# Fitting a minibinder to a Thermococcus DUF4258 protein

A surface that mixes aromatic rings and aliphatic side chains with polar groups poses an awkward chemical problem. A binder has to shield the greasy parts from water while giving a partner to any polar group it buries. The surface here was a patch of strands and loops on a DUF4258 domain-containing protein from Thermococcus, and the binder was 64 residues long.

Target sequence: MVHYTKHAEIRMSQYGISREEVEDTLRNPLHLFFDFSSNRYVAIGTKNGHGLVVVYEVVHGEKVVVTTYHTSKVDKIIRAKLSSGRWIEL

Starting binder: MRLLSEEELRRFSSPRELAEFGERFQAENGGGKTIRFDPEAQSLDQLRRVIAAAARYFHDLALQ

The two are predicted to dock like this:
């Protein structure tokens, strides 16, 4: 079962991102990273040809989505975060 | 913080033991923000990679 914070729900409504899109990304991410600055996982999927970014943590074995957004610049973001060592691909 | 290799982390046979080592390693010279390791959500291979990369990340930050 996937849980959502209030912040995540607000962002999903704001950006038109459905729970189905988020949960598809969590099941079959194109990439999965861990972010050392936030202690959170970052799963990468797609939405309408753009990158869909799902940020979550694991609490008692269950995923809790903290925020999500979509961007045309996902490849640039990935390169920057890996280059700085802030993210590691799992 | 000194560097760790994934090879030296292969001594640990359980995710819980490996995560506990990672936490102790950070505590010895951390001083600031610490990385949490998730032995219930991460495999042994993932934990080795994450712990080694966390050590690298903090080592590199200390050089700035």
């Amino acid at each position: 079962m996937v849980h959502y914070t209030k912040h995540a729900e607000i962002r999903m409504s704001q950006y038109g991102i459905s729970r189905e899109e988020v949960e598809d990304t969590l099941r079959n991410p194109l990439h999965l990273f861990f972010d050392f600055s936030s202690n959170r996982y970052v799963a990468i999927g797609t939405k309408n040809g753009h990158g869909l970014v799902v940020v979550y943590e694991v609490v008692h074995g269950e995923k809790v989505v903290v925020t999500t957004y979509h961007t045309s610049k996902v490849d640039k973001i990935i390169r920057a975060k890996l280059s700085s060592g802030r993210w590691i691909e799992l | 913080m000194r560097l760790l290799s994934e090879e030296e982390l292969r001594r640990f046979s359980s995710p819980r033991e490996l995560a506990e080592f990672g936490e102790r390693f950070q505590a010895e010279n951390g001083g600031g923000k610490t990385i949490r390791f998730d032995p219930e959500a991460q495999s042994l291979d993932q934990l080795r990679r994450v712990i080694a990369a966390a050590a690298r990340y903090f080592h590199d930050l200390a050089l700035q």

All structures and outcomes below were computed, and none was confirmed by experiment. Each variant was made from the best design so far and compared with it, and edits always refer to binder residues.

## 1. Tyr57→Ala

Carrying Tyr57→Ala, the binder was predicted to bind far more weakly than the starting design. From helix 3, the tyrosine had rested against target Phe36, Gly85 and Arg86, all loop residues. With alanine, no reliable binding pose emerged, probably because a methyl group cannot cover the surface that the ring had spanned.

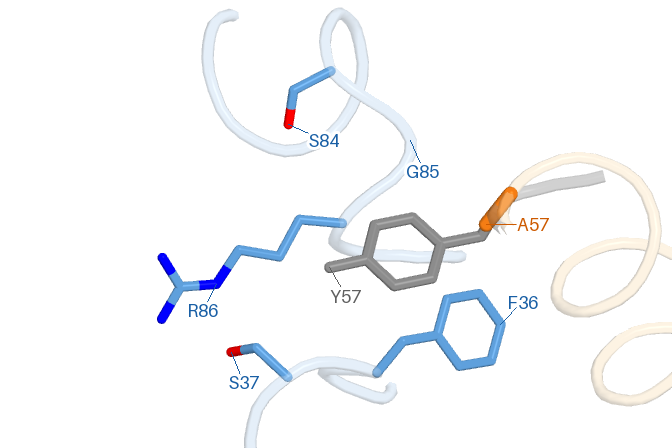
Tyr57→Ala laid onto the earlier pose, with the old side chain gray, the new one orange, and target residues including Phe36, Gly85 and Arg86 blue. Here and below, any dashes link polar atoms that lie close in one sampled model; a bond that most other predictions lack is treated as absent in the text.

## 2. Arg36→His/Arg49→Met/Ala54→Met

With Arg36→His/Arg49→Met/Ala54→Met, predicted affinity fell steeply. Binder Arg36, in a loop, had lain against target Asn39 and hydrogen-bonded to it through its own backbone. In helix 3, Arg49 had bonded to the backbone of target Glu89 and touched Leu90, while Ala54 had met target Phe36. The variant could not be placed with confidence, and no single edit could be blamed.

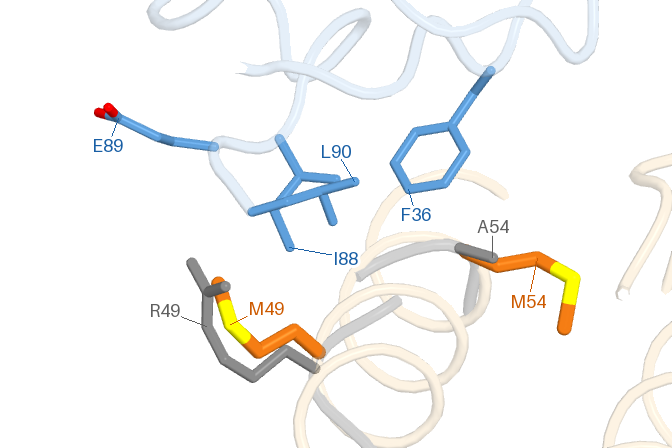
Arg49→Met/Ala54→Met laid onto the earlier pose beside target Phe36, Ile88, Glu89 and Leu90.

## 3. Lys33→Arg/Arg49→Gln

Lys33→Arg/Arg49→Gln was expected to leave affinity about the same, and was not kept. The binder's loop lysine had touched target Ser37 and hydrogen-bonded to its backbone, whereas arginine found no steady partner. Gln49 lay against target Phe36 instead of Glu89 and Leu90. Binder Asp38 also lost its bond to target Tyr41, and binder Tyr57 its contact with target Arg86. The new packing may have offset these losses.

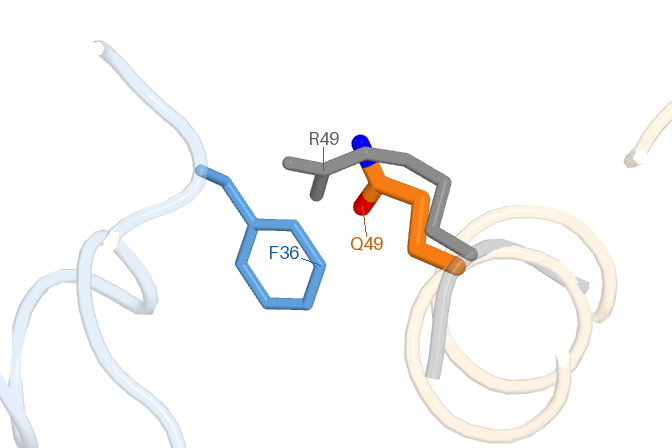
Arg49→Gln beside target Phe36, with the old binder laid onto the new pose.

## 4. Ile35→Leu/Gln42→Ala/Tyr57→Asn

Carrying Ile35→Leu/Gln42→Ala/Tyr57→Asn, the binder was severely impaired in predicted binding. Its Ile35 and Tyr57 had both contacted target Phe36, and its Gln42 had packed against and hydrogen-bonded to target Tyr41. No dependable pose remained. Given the first variant, losing the ring at position 57 may have been enough, though the other edits could have contributed.

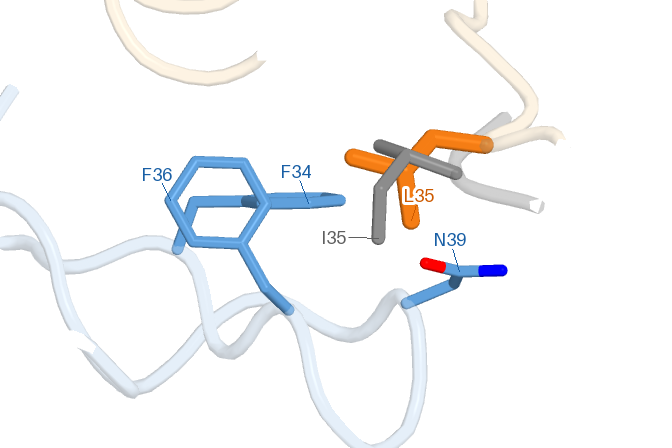
Ile35→Leu near target Phe34, Phe36 and Asn39.

## 5. Val50→Glu

With Val50→Glu, modelled affinity dropped sharply. The valine, in helix 3, had sat against target Phe36, and the glutamate variant had no well-defined position on the target. A likely reason is the cost of stripping water from a carboxylate to set it beside a nonpolar ring.

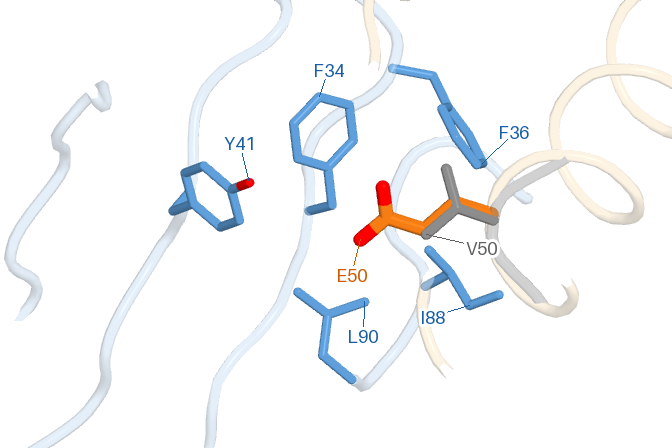
Val50→Glu overlaid on the earlier pose among target Phe34, Phe36, Tyr41, Ile88 and Leu90.

## 6. Lys33→Ile

Lys33→Ile was expected to raise affinity, and this variant became the best design so far. The loop residue gave up its hydrogen bond and packing at target Ser37 and settled against target Phe36. Elsewhere, binder Arg49 lost its bond to the target Glu89 backbone, and binder Ala54 now only grazed Phe36. Hydrophobic cover for that ring was plausibly worth more than polar bonds that compete with water.

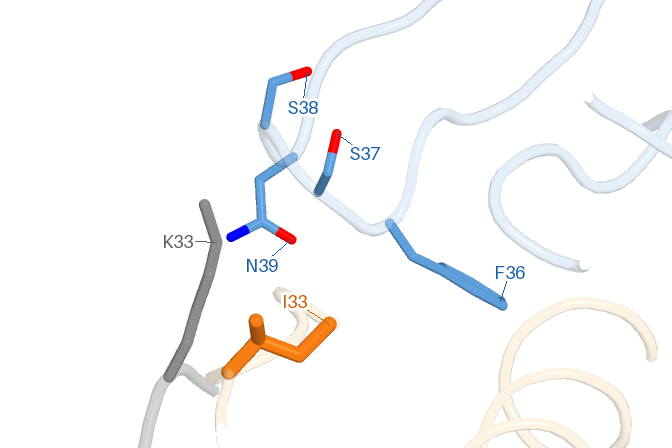
Lys33→Ile beside target Phe36, Ser37, Ser38 and Asn39.

## 7. Glu17→Asp/Thr34→Leu/Ala54→Gly

Carrying Glu17→Asp/Thr34→Leu/Ala54→Gly, the binder was predicted to bind much less well than the Ile33 design. Binder Glu17, in helix 2, had made no lasting target contact. The backbone of binder Thr34 had hydrogen-bonded to target Asn39, and Ala54 had brushed target Phe36. The variant gave no trustworthy pose, and this result alone could not separate the edits.

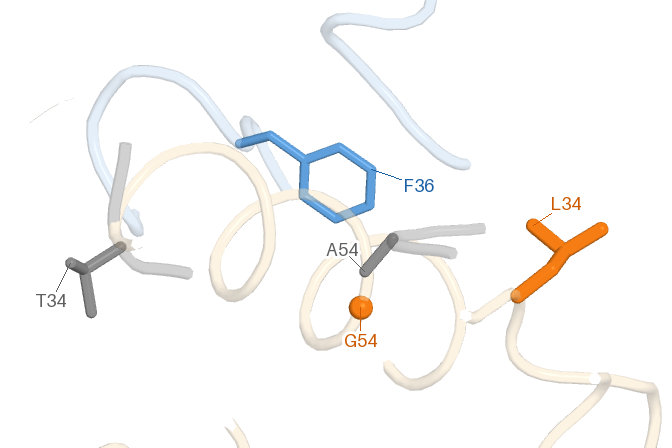
Thr34→Leu/Ala54→Gly laid onto the earlier pose, with target Phe36.

## 8. Thr34→Leu/Ala41→Ile/Ala54→Gly

With Thr34→Leu/Ala41→Ile/Ala54→Gly, computed affinity decreased greatly. Binder Ala41, in a loop, had touched target Val58 on a strand, but the complex became too uncertain to show what isoleucine did there. Since the other two edits were shared with the previous variant, this said little about the room available at position 41.

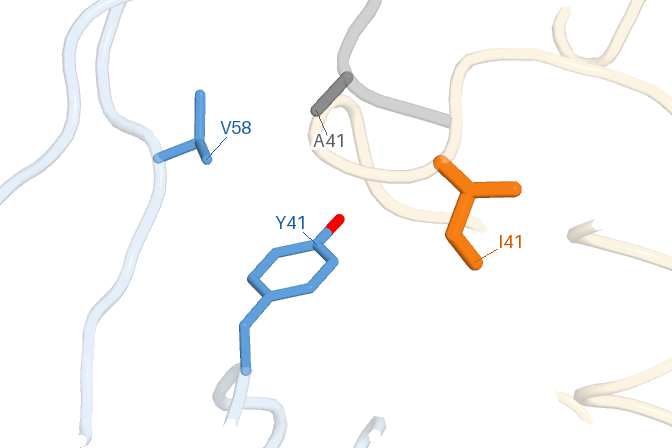
Ala41→Ile overlaid on the earlier pose near target Tyr41 and Val58.

## 9. Ala54→Gly

Ala54→Gly alone was expected to lower affinity. Like alanine, glycine made only glancing contact with target Phe36, and binder Arg49 even gained packing against target Leu90, so the contacts did not explain the decline. Glycine's flexibility may have made helix 3 less stable.

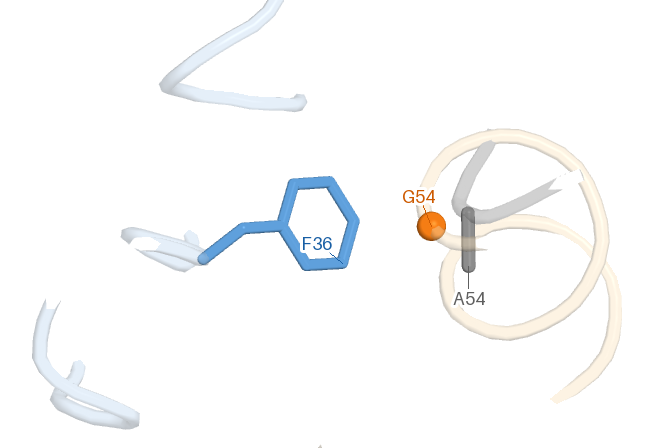
Ala54→Gly beside target Phe36.

## 10. Thr34→Leu/Ala54→Gly

Carrying Thr34→Leu/Ala54→Gly, the binder was heavily impaired in modelled binding. No reliable pose remained in which to look for the backbone bond to target Asn39 or the light touch on target Phe36. Glycine alone had cost less and preserved a defined complex, which pointed to Leu34 as the source of the extra damage.

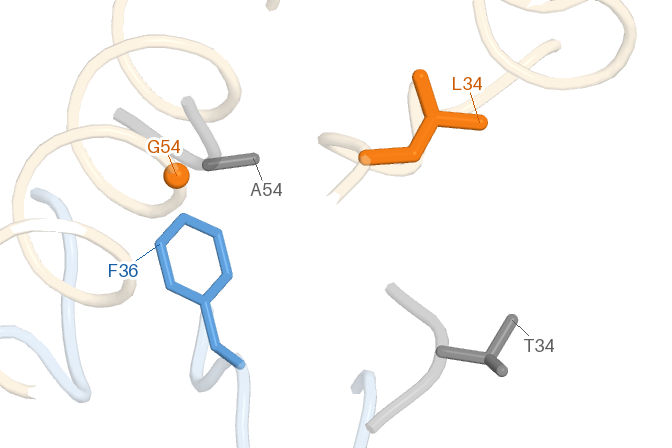
Thr34→Leu/Ala54→Gly superimposed on the earlier pose, with target Phe36.

## 11. Ala41→Thr/Gln42→Ala/Ala53→Glu

With Ala41→Thr/Gln42→Ala/Ala53→Glu, predicted affinity fell a long way. Binder Ala41 had contacted target Val58, Gln42 had bonded to target Tyr41, and Ala53 in helix 3 had nestled against target Phe36 and Ile88. The variant's placement was uncertain. Forcing a charge into that nonpolar spot and removing the glutamine amide were both plausible causes, but neither was tested alone.

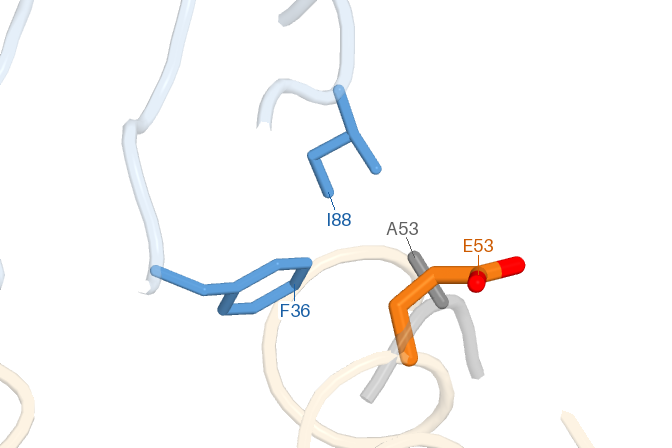
Ala53→Glu beside target Phe36 and Ile88.

## 12. Arg49→Val/Ala53→Met/Ala54→Leu

Arg49→Val/Ala53→Met/Ala54→Leu was expected to reduce affinity drastically. Binder Arg49 had skimmed target Ile88, Glu89 and Leu90, while the two alanines had faced target Phe36. Making helix 3 greasier left no convincing pose. The larger side chains may have held the helix off the target, although losing arginine could also account for the result.

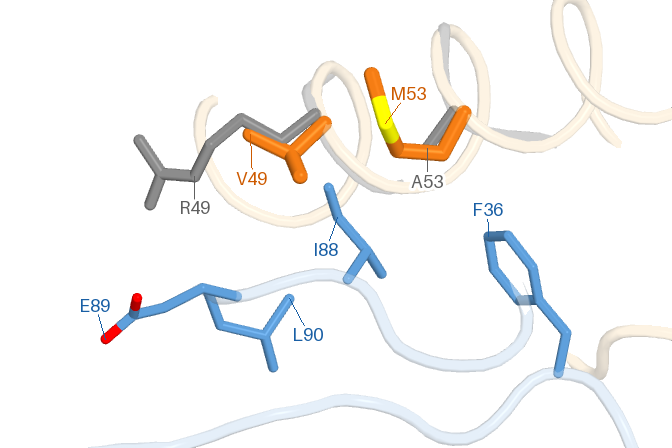
Arg49→Val/Ala53→Met laid onto the earlier pose near target Phe36, Ile88, Glu89 and Leu90.

## 13. Thr34→Leu

Carrying only Thr34→Leu, the binder was predicted to bind far more weakly, and it could not be placed reliably. This edit was thus enough to account for the steep losses in variants 7, 8 and 10. Threonine's bond to target Asn39 had used backbone atoms, which leucine also has, so the cause was probably indirect. Its β-branched, hydroxyl-bearing side chain may have held the loop in the shape needed for that bond.

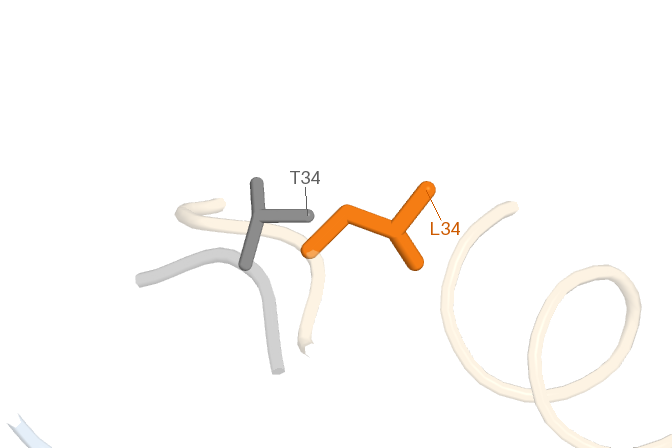
Thr34→Leu laid onto the earlier pose, with no target residue close enough to draw.

## 14. Asp38→Val

With Asp38→Val, computed affinity decreased sharply. This aspartate in the binder's loop had hydrogen-bonded to target Tyr41, and without it no dependable complex emerged. A carboxylate is a good acceptor for a tyrosine hydroxyl, so valine, similar in size but nonpolar, probably deprived that group of a partner.

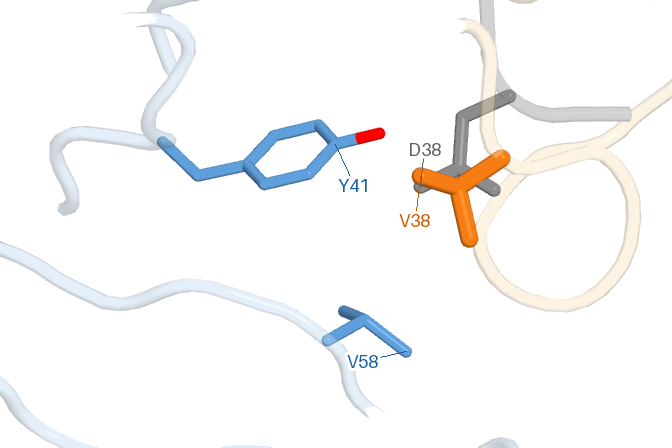
Asp38→Val near target Tyr41 and Val58.

## 15. Arg49→Asn

Arg49→Asn was expected to lower affinity greatly. Arginine had made only faint contact with target Ile88, Glu89 and Leu90, which hardly explained why the variant had no settled pose. Glutamine had been tolerated in variant 3, albeit in a different background, so charge was unlikely to be the whole story. Asparagine's shorter reach and poorer helix propensity may have mattered more.

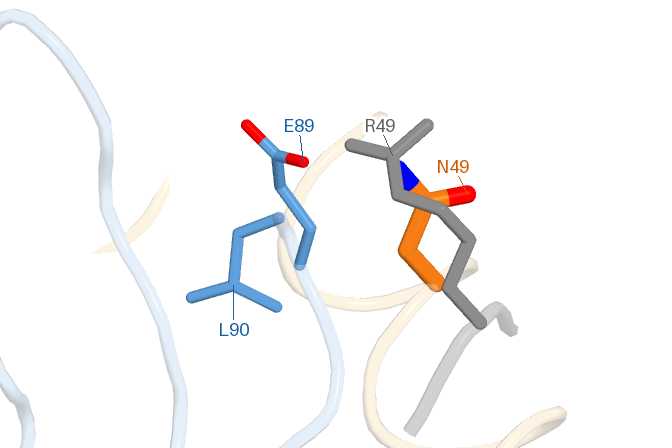
Arg49→Asn beside target Glu89 and Leu90.

## 16. Asp45→Glu/Phe58→Met

Carrying Asp45→Glu/Phe58→Met, the binder was improved in predicted binding, and both edits joined Ile33 in the best design so far. Neither helix 3 position made steady contact with the target before or after, although binder Ala54 regained its packing against target Phe36. The benefit was presumably indirect: glutamate favors helices more than aspartate does, and methionine may have let the helix seat differently. Their separate shares were unknown.

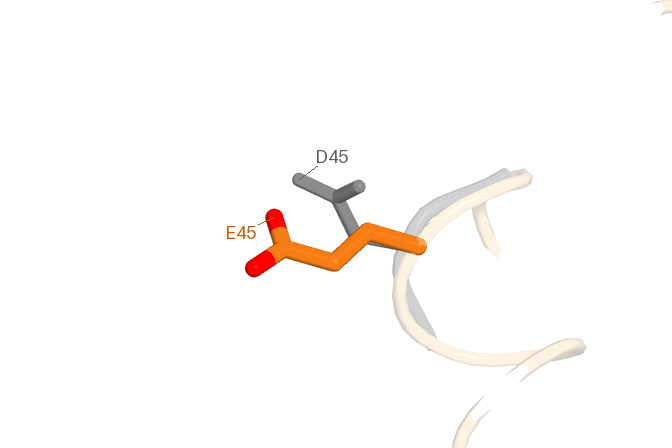
Asp45→Glu, with no target residue near enough to be shown.

## 17. Arg36→Lys

With Arg36→Lys, predicted affinity roughly stayed put, and arginine was retained. Lysine preserved both the packing against target Asn39 and the hydrogen bond made by the binder's backbone. It lost a further bond that arginine had by now formed to the Asn39 backbone. That bond seemed dispensable as long as the main-chain interaction and a long, basic side chain remained.

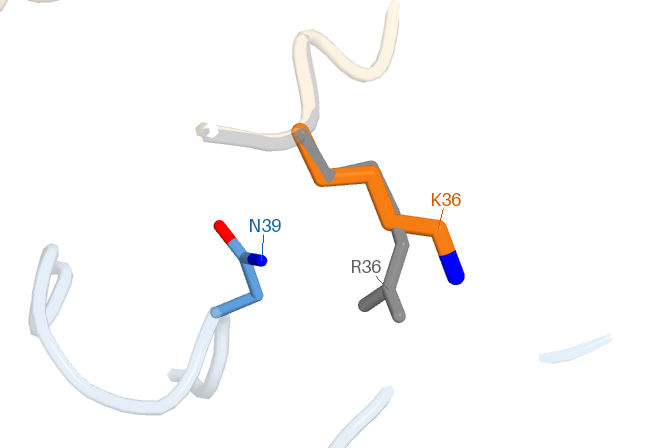
Arg36→Lys beside target Asn39.

## 18. Glu17→Asp/Ala41→Tyr/Ala54→Gly

Glu17→Asp/Ala41→Tyr/Ala54→Gly was expected to raise affinity, and all three edits were carried forward. Where binder Ala41 had reached only target Val58, the new tyrosine lay against target Tyr41, Tyr56, Val58 and Lys63 and hydrogen-bonded to Tyr56. Binder Asp17 had no steady target contact, and Gly54 touched target Phe36 more lightly than alanine had. Binder Val50 lost its packing on that ring, while Arg49 gained a bond to the target Leu90 backbone.

The tyrosine was the likeliest source of the gain, since a ring with a polar tip suits this mixed surface and Ala54→Gly alone had been unfavorable earlier. No variant isolated it, however.

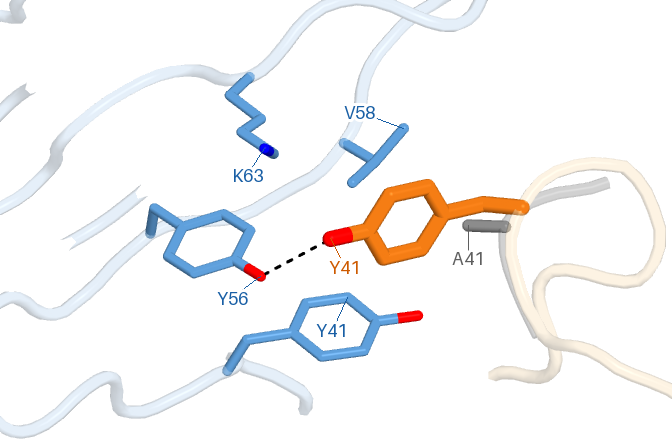
Ala41→Tyr among target Tyr41, Tyr56, Val58 and Lys63.

## 19. Asp38→Val

Carrying Asp38→Val, the binder was predicted to bind far less well than the best design so far, and the edit was dropped. This time a pose survived, with valine against target Val58 and the hydrogen bond to target Tyr41 gone. Binder Gln42 also lost its packing on that tyrosine, and binder Arg36 its bond to the target Asn39 backbone. Together with variant 14, this suggested that aspartate supported a polar network that a hydrophobic contact could not replace.

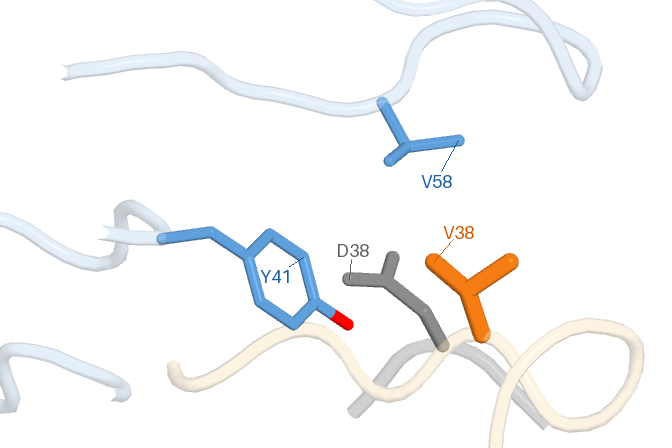
Asp38→Val beside target Tyr41 and Val58.

## The final design and what the target wants

The overall best was variant 18, carrying Glu17→Asp/Lys33→Ile/Ala41→Tyr/Asp45→Glu/Ala54→Gly/Phe58→Met. It was predicted to bind far better than the starting design, with a confidently modelled interface.

Final binder: MRLLSEEELRRFSSPRDLAEFGERFQAENGGGITIRFDPEYQSLEQLRRVIAAGARYMHDLALQ

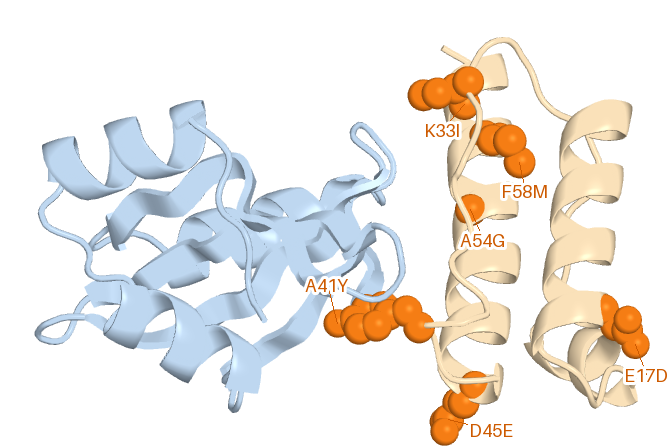
The whole final complex, with the target pale blue, the binder pale orange and the side chains that differ from the start as orange spheres.

The predictions favored nonpolar cover for target Phe36, supplied in the final design by binder Ile35, a small Ala53 and an aromatic Tyr57. Isoleucine at binder position 33 helped when introduced, although it was not among the final contacts. On the target's strands, the favored design set a tyrosine at binder position 41 against target Tyr41, Tyr56, Val58 and Lys63.

The predictions also favored keeping the polar loop contacts: binder Asp38 and Gln42 bonded to target Tyr41, and the backbones of binder Thr34 and Arg36 bonded to target Asn39. Position 36 accepted lysine earlier, though its arginine ended with a salt bridge to target Glu57. Binder position 49, near target Leu90, seemed to prefer a long polar side chain.

The single edits most clearly disfavored were removing the ring at binder position 57 and placing leucine at 34, valine at 38, asparagine at 49 or glutamate at 50. Charge or bulk at 53 and bulk at 54 also looked risky, though only in combined edits, and glycine at 54 was carried along without evidence that it helped.